# Side-chain substitutions in a minibinder for a bacterial aspartic protease

The target is a bacterial clan AA aspartic protease, or possibly one domain of it.

Target sequence: MKAVLRGEIRNSIPYFRYRLGSDGTLELSSRHGNEITADTGFSGTIALPEETLERMAVEFAAVEEFRLADGQRVELPIFWGTVNLNGEEIETWFIPGDPLVGMEFFEVAGTQLNLDFKTGTIDLKR

The site spans a helical stretch including Glu50, Leu53 and Glu54, the loop after it, strand residues Glu59 to Val63 and Glu75 to Phe79, and nearby Pro96. It mixes acidic side chains with nonpolar surfaces. The binder is a helical protein of 78 residues.

Starting binder sequence: MDDKMVIRAFKINAPAILKQAEKSKDALKEYVIKLRDKFREQFGKDSYSEEIVEKMRKIMKKKGLSDEQIDFVLEILN

Structure prediction before any mutation:
């Protein structure tokens, strides 16, 4: 298995990095960009702030219902778009929210998510 | 609720509309018909209030669509 994305654990929170591509795609990066939380409690794919999504070439797909931590249900719009990971383009869903990468994305893009608390690293492996 | 969600979805989708408009009028038409059909499916709406149409117009103007392109898009959506 090879690591396709590496990140850091800081204050017990694992992070990858992201930046916007000039073509309106999202680049997930081991080294560059803003922090995006790796959240194993988030069952979706990728959440990004609305103002970030407004700078991307994403396409409205549906309105879906999500369950919040307090048990409330909310409807959120889902957008189809593209993630670039090591030059590979992965079509996936985005929702508006704080920057998160969730379990559905890890399952699509990799096979194993490793957290190493001694080195303070997180690795998505394929 | 539905009106706020329509505007939210439209605003986030607006860069894709501009991208098609920059390609050609035919590309824009095809894309907006698809978007109209998705909005009909998801929101159950065949037309929008004057308030919503004006919000859509302002969003597209901010993104840089021409008044002619905006009128064309709204004629299809509404």
């Amino acid at each position: 298995m090879k690591a396709v994305l590496r990140g850091e654990i800081r204050n017990s929170i694992p992070y990858f990095r992201y930046r916007l591509g000039s073509d309106g795609t999202l680049e997930l990066s081991s080294r560059h960009g803003n922090e995006i939380t790796a959240d194993t409690g988030f069952s979706g794919t990728i959440a990004l702030p609305e103002e970030t999504l407004e700078r991307m070439a994403v396409e409205f797909a549906a309105v879906e219902e999500f369950r919040l931590a307090d048990g409330q249900r909310v409807e959120l719009p889902i957008f189809w778009g593209t993630v670039n990971l090591n030059g590979e383009e992965i079509e996936t869903w985005f929702i508006p929210g704080d920057p998160l990468v969730g379990m559905e994305f890890f399952e699509v893009a990799g096979t194993q998510l490793n957290l190493d608390f001694k080195t303070g690293t997180i690795d998505l492996k394929r | 609720m539905d009106d706020k969600m329509v505007i939210r979805a439209f605003k986030i989708n607006a860069p894709a509309i501009l991208k098609q408009a920059e390609k050609s009028k035919d590309a824009l038409k095809e894309y907006v018909i698809k978007l109209r059909d998705k909005f009909r499916e998801q929101f159950g709406k065949d037309s929008y209030s004057e308030e919503i149409v004006e919000k859509m117009r302002k969003i597209m103007k901010k993104k840089g669509l021409s008044d002619e392109q905006i009128d064309f898009v709204l004629e299809i959506l509404n």

All structures and binding effects described here come from computation, not experiment. Each round tests a binder substitution against the reference, the best design so far, and only a substitution that ranks better is carried forward.

## Round 1: p.Lys11Arg

Q: Lys11, in the binder's first helix, rests against target Glu54. What happens if it becomes arginine?

A: The modelled interaction is essentially unchanged. Arginine touches the same glutamate, and the two long, positive side chains seem interchangeable here.

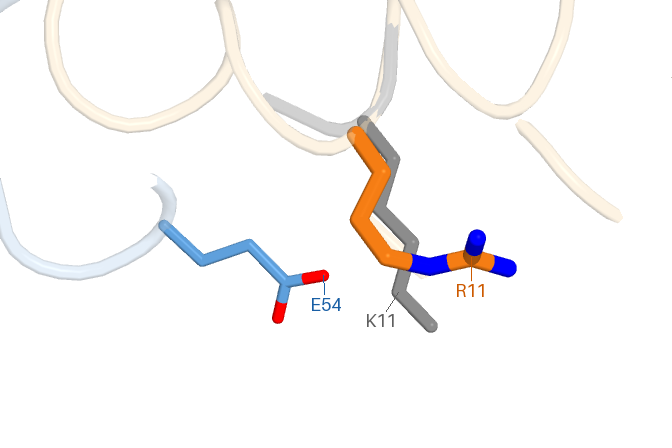
The p.Lys11Arg substitution beside target Glu54, with the old side chain in gray, the new one in orange and the target in blue. Only one of the repeated predictions is pictured each time, with dashes for its possible hydrogen bonds; the text follows the consensus of the predictions, so the two can differ.

## Round 2: p.Arg8Tyr

Q: Binder Arg8, in helix 1, forms a salt bridge with target Glu50 and touches Pro77 and Pro96. How does tyrosine compare?

A: It ranks worse. The ring keeps those neighbors and adds target Phe79, but cannot form the salt bridge. Binder Lys11 pairs with Glu50 instead, and other nearby contacts shift. The added packing apparently does not make up for losing arginine's charge pair.

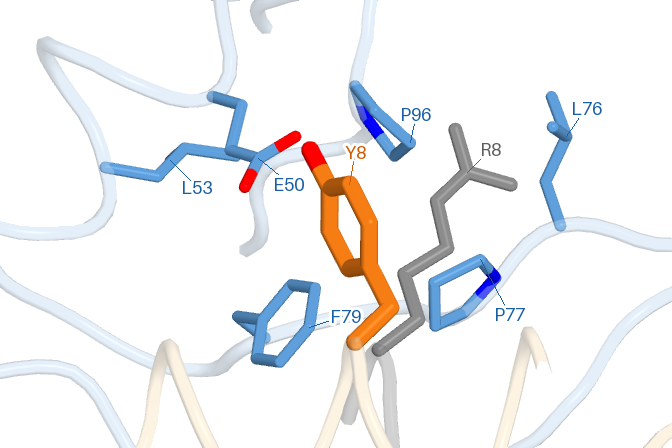
The p.Arg8Tyr substitution with target Glu50, Pro77, Phe79 and Pro96.

## Round 3: p.Gln42Phe

Q: In binder helix 2, Gln42 lies against target Phe60 and Ala62 and hydrogen-bonds to the backbone of Val63. What does phenylalanine do here?

A: The predicted effect is negative. Phenylalanine touches the same stretch of strand, but its ring has no polar group to offer the backbone. The missing hydrogen bond is the likely cost.

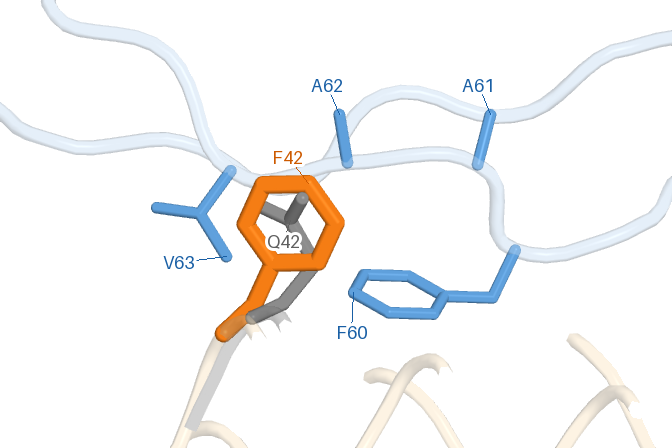
The p.Gln42Phe substitution beside target Phe60, Ala62 and Val63.

## Round 4: p.Lys34Asn

Q: Lys34, in binder helix 2, makes a salt bridge with target Glu59. What follows from putting in a shorter, neutral asparagine?

A: The design ranks about level with the reference. Asparagine only grazes Glu59, which suggests that this salt bridge contributes little. Charge pairs exposed to water often do.

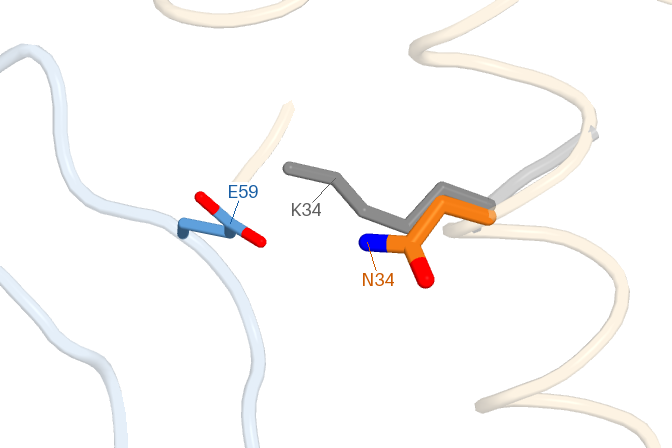
The p.Lys34Asn substitution near target Glu59.

## Round 5: p.Lys38Arg

Q: Binder Lys38, also in helix 2, leans on target Phe60. How does arginine fare in its place?

A: The modelled interaction gets stronger, and this design becomes the reference. Arginine stays against Phe60, reaches Ala61, forms a salt bridge with Glu59 and hydrogen-bonds to the Phe60 backbone. Its broad guanidinium group can donate hydrogen bonds in several directions, which probably lets it engage the acid and the strand together.

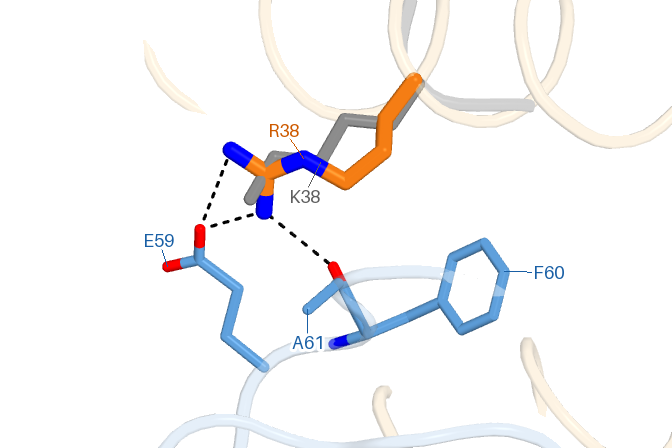
The p.Lys38Arg substitution with target Glu59, Phe60 and Ala61.

## Round 6: p.Tyr31Trp

Q: Tyr31, in binder helix 2, sits against target Glu59. What is the effect of tryptophan?

A: This variant ranks far worse. Tryptophan still touches Glu59, and contacts even appear elsewhere: binder Lys11 forms a salt bridge with target Glu54, while binder Asn13 and Leu35 meet target Phe60. The contacts do not explain the drop, though the larger ring may fit poorly.

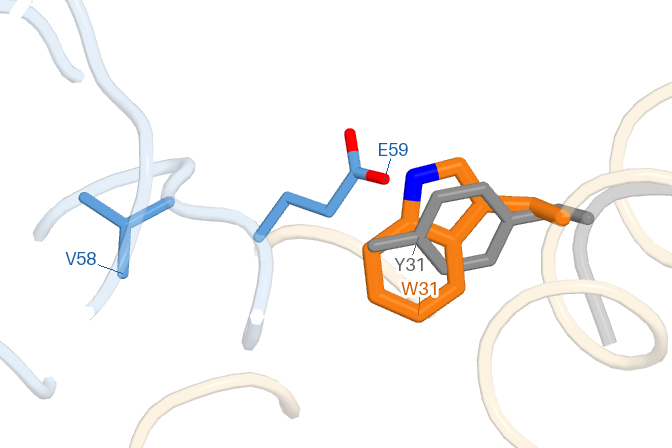
The p.Tyr31Trp substitution beside target Val58 and Glu59.

## Round 7: p.Lys23Glu

Q: Binder Lys23, in helix 1, has no lasting contact with the target. What does reversing its charge do?

A: The predicted effect is neutral. Glutamate also stays clear of the target. Elsewhere, binder Met5 gains contact with target Val63 and binder Arg8 with target Pro96, while binder Lys19 loses a hydrogen bond to the target's Asp23 backbone, all with no evident net consequence.

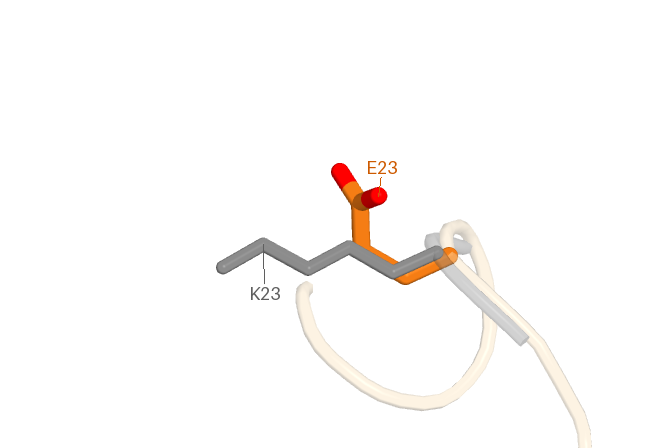
The p.Lys23Glu substitution, with no target residue close enough to draw.

## Round 8: p.Lys34Glu

Q: The reference retains binder Lys34 and its salt bridge to target Glu59. What if this lysine becomes glutamate?

A: The modelled interaction gets weaker. The new glutamate makes no stable contact with the target. Since neutral asparagine is tolerated in round 4, albeit before Arg38 is present, repulsion from Glu59 is a likelier cause than loss of the salt bridge alone.

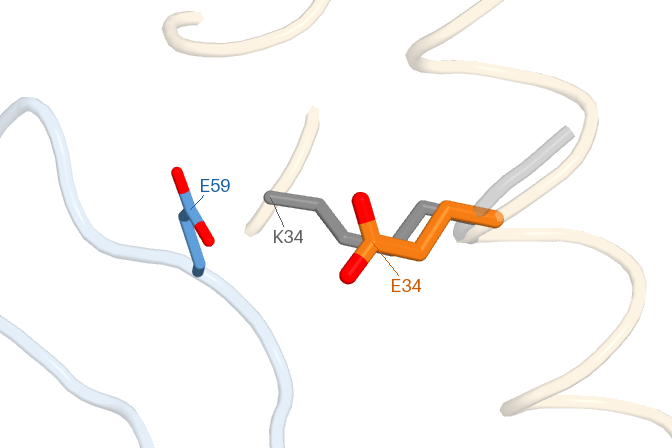
The p.Lys34Glu substitution near target Glu59.

## Round 9: p.Gln42Gly

Q: Binder Gln42 contacts target Phe60 and Ala62 and hydrogen-bonds to the Val63 backbone. How does the design respond to glycine?

A: The predicted effect is strongly negative. Glycine just brushes Val63, giving up both the packing and the hydrogen bond. Contacts in binder helix 1 also rearrange, with Arg8 leaving target Pro77 and Ile12 leaving target Glu50. Glycine's poor helix-forming tendency may add to the cost.

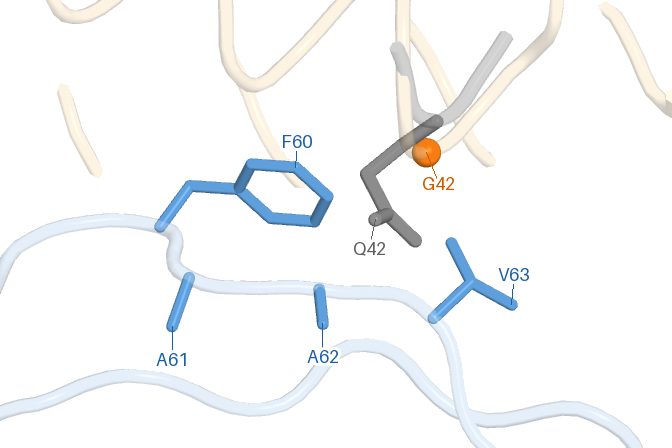
The p.Gln42Gly substitution beside target Phe60, Ala62 and Val63.

## Round 10: p.Met5Leu

Q: Met5, early in binder helix 1, lies across target Glu75 and Pro77. Where does leucine rank?

A: It ranks worse than the reference. Leucine keeps Glu75 but loses Pro77, alongside a few shifts elsewhere in the helix. Both side chains are nonpolar, so shape may decide the result: methionine is longer and more flexible than branched leucine.

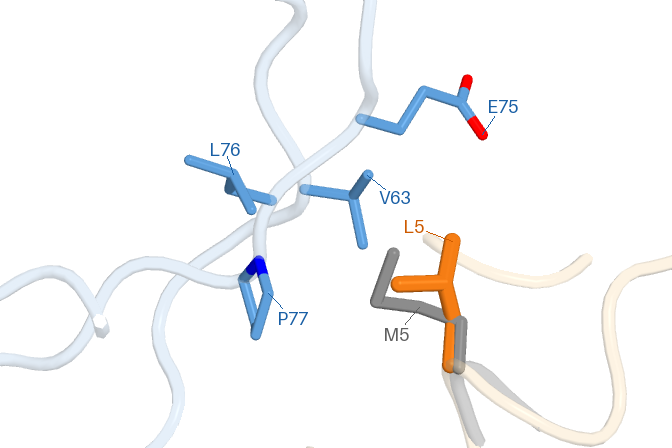
The p.Met5Leu substitution with target Val63, Glu75, Leu76 and Pro77.

## Round 11: p.Asp26Glu

Q: Asp26, in binder helix 2, makes no consistent contact with the target. What comes of lengthening it to glutamate?

A: The ranking hardly moves. Glutamate keeps the same charge and likewise remains outside the interface, so the target probably has little means of telling them apart.

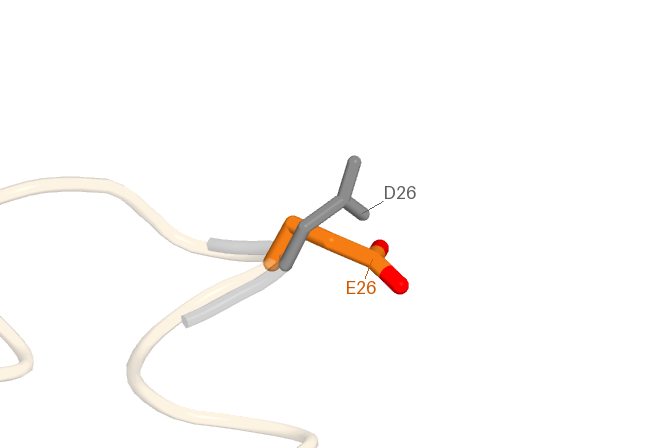
The p.Asp26Glu substitution, with no target residue near enough to show.

## Round 12: p.Asn13Ala

Q: Binder Asn13, in helix 1, touches target Glu59 and hydrogen-bonds to the backbone of Phe60. How does alanine perform?

A: With alanine, the modelled interaction gets weaker. Its methyl group only skims target Val58, Phe60 and Phe79, although binder Leu35 gains contact with Phe60. Alanine generally suits helices, but losing the amide's bond to the target strand seems to outweigh that advantage.

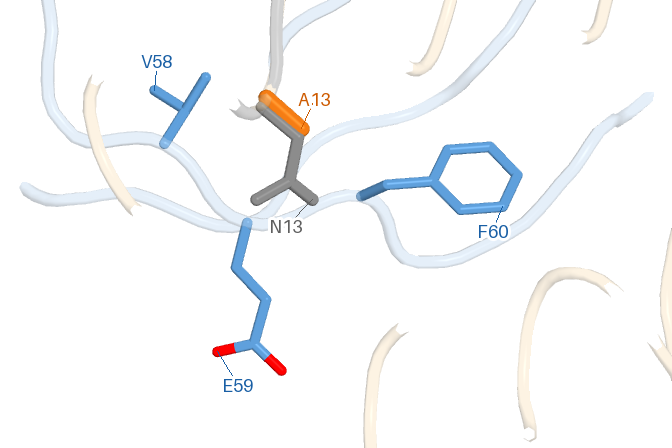
The p.Asn13Ala substitution near target Val58, Glu59 and Phe60.

## Round 13: p.Pro15Lys

Q: In the reference, Pro15 of binder helix 1 touches target Glu54 and Met56. What changes with lysine?

A: The design ranks better and becomes the reference, now carrying Lys15 and Arg38. Lysine lies along the target loop at Met56 and Ala57, and binder Arg8 regains contact with target Pro96. Lysine forms no salt bridge, so the benefit may come from its fit against the loop, or from removing a proline, which lacks the backbone NH needed for regular helical hydrogen bonding.

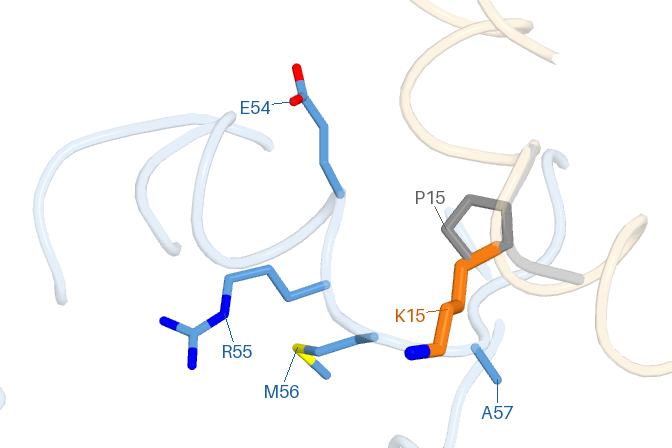
The p.Pro15Lys substitution beside target Glu54, Arg55, Met56 and Ala57.

## Round 14: p.Gln42Leu

Q: Binder Gln42 still meets target Phe60, Ala62 and the Val63 backbone. What does leucine, similar in size but nonpolar, do?

A: The modelled interaction gets much weaker. Leucine preserves the packing against Phe60 and Ala62 but cannot hydrogen-bond to Val63. Among other shifts, binder Arg8 leaves target Pro96 and binder Asn13 no longer rests on target Glu59. Phenylalanine, glycine and leucine all lack glutamine's amide, which points to its hydrogen bond as the important feature.

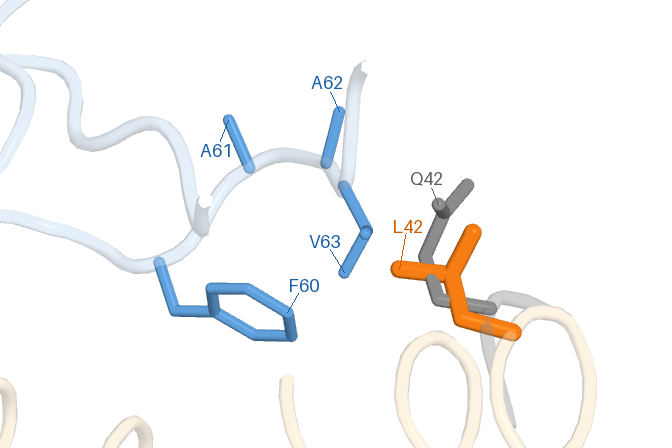
The p.Gln42Leu substitution beside target Phe60, Ala62 and Val63.

## Round 15: p.Met1Pro

Q: Met1, in the loop at the binder's N-terminus, has no persistent contact with the target. What is the result of proline here?

A: No appreciable effect is predicted. Proline makes no lasting contact either, and at the very start of the chain it has no helix to interrupt.

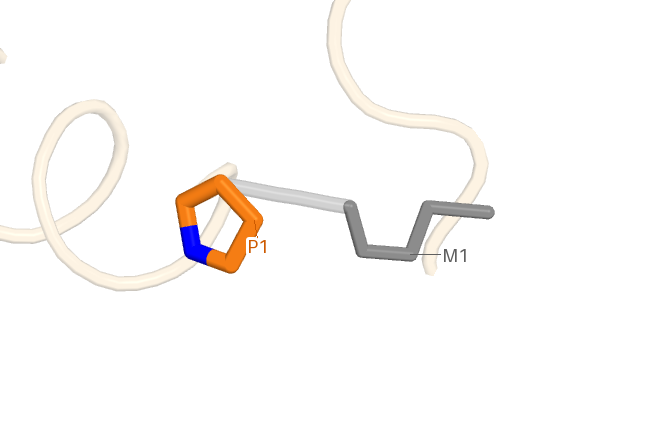
The p.Met1Pro substitution, with the old binder overlaid on the new pose and no target residue close enough to draw.

## Round 16: p.Ile12Ala

Q: Ile12, in binder helix 1, nestles against target Glu50, Leu53 and Phe79. How does alanine compare?

A: Alanine ranks far worse. It retains only Phe79, and binder Arg8 loses its contacts with target Pro77 and Pro96. Isoleucine probably fills a largely hydrophobic patch that a methyl group cannot cover, and it may also help position the helix.

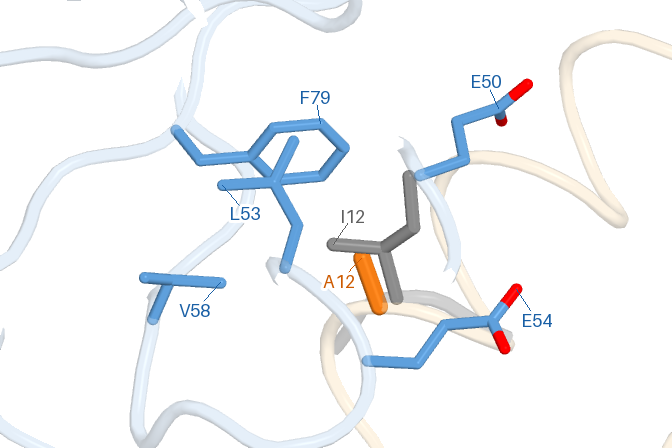
The p.Ile12Ala substitution among target Glu50, Leu53, Glu54, Val58 and Phe79.

## The final design

The best design is p.Pro15Lys/p.Lys38Arg. It ranks better than the starting binder, and its interface is predicted with confidence.

Final binder sequence: MDDKMVIRAFKINAKAILKQAEKSKDALKEYVIKLRDRFREQFGKDSYSEEIVEKMRKIMKKKGLSDEQIDFVLEILN

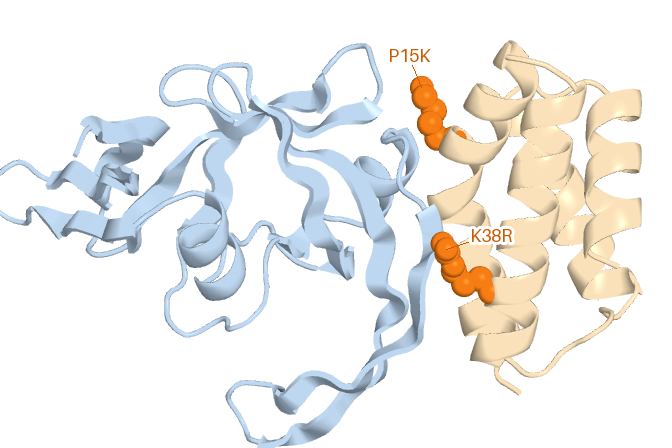
The final complex, with the target in pale blue, the binder in pale orange and the substituted side chains as orange spheres.

## What this target wants from a binder

The predictions favor polar side chains that hydrogen-bond to the backbone of the target strand. Binder Asn13 and Arg38 bond to target Phe60, and binder Gln42 to target Val63, with Arg38 also pairing with target Glu59. Binder Ala9, Phe39 and Phe43 supply nonpolar packing around the same strand, although they are not varied here.

In binder helix 1, the models favor a bulky hydrophobic residue such as Ile12 against target Leu53 and Phe79, a positive Arg8 beside target Glu50, and a long, flexible Met5 reaching target Pro77. At position 15, they prefer lysine to proline along the target's Met56–Ala57 loop.

The predictions argue against shrinking binder Ile12, removing the amides at 13 and 42, or placing an acid at 34 near target Glu59. They also disfavor tryptophan at 31, tyrosine at 8 and leucine at 5. Binder positions 1, 11, 23 and 26 tolerate the substitutions tried, as does 34 with a neutral asparagine.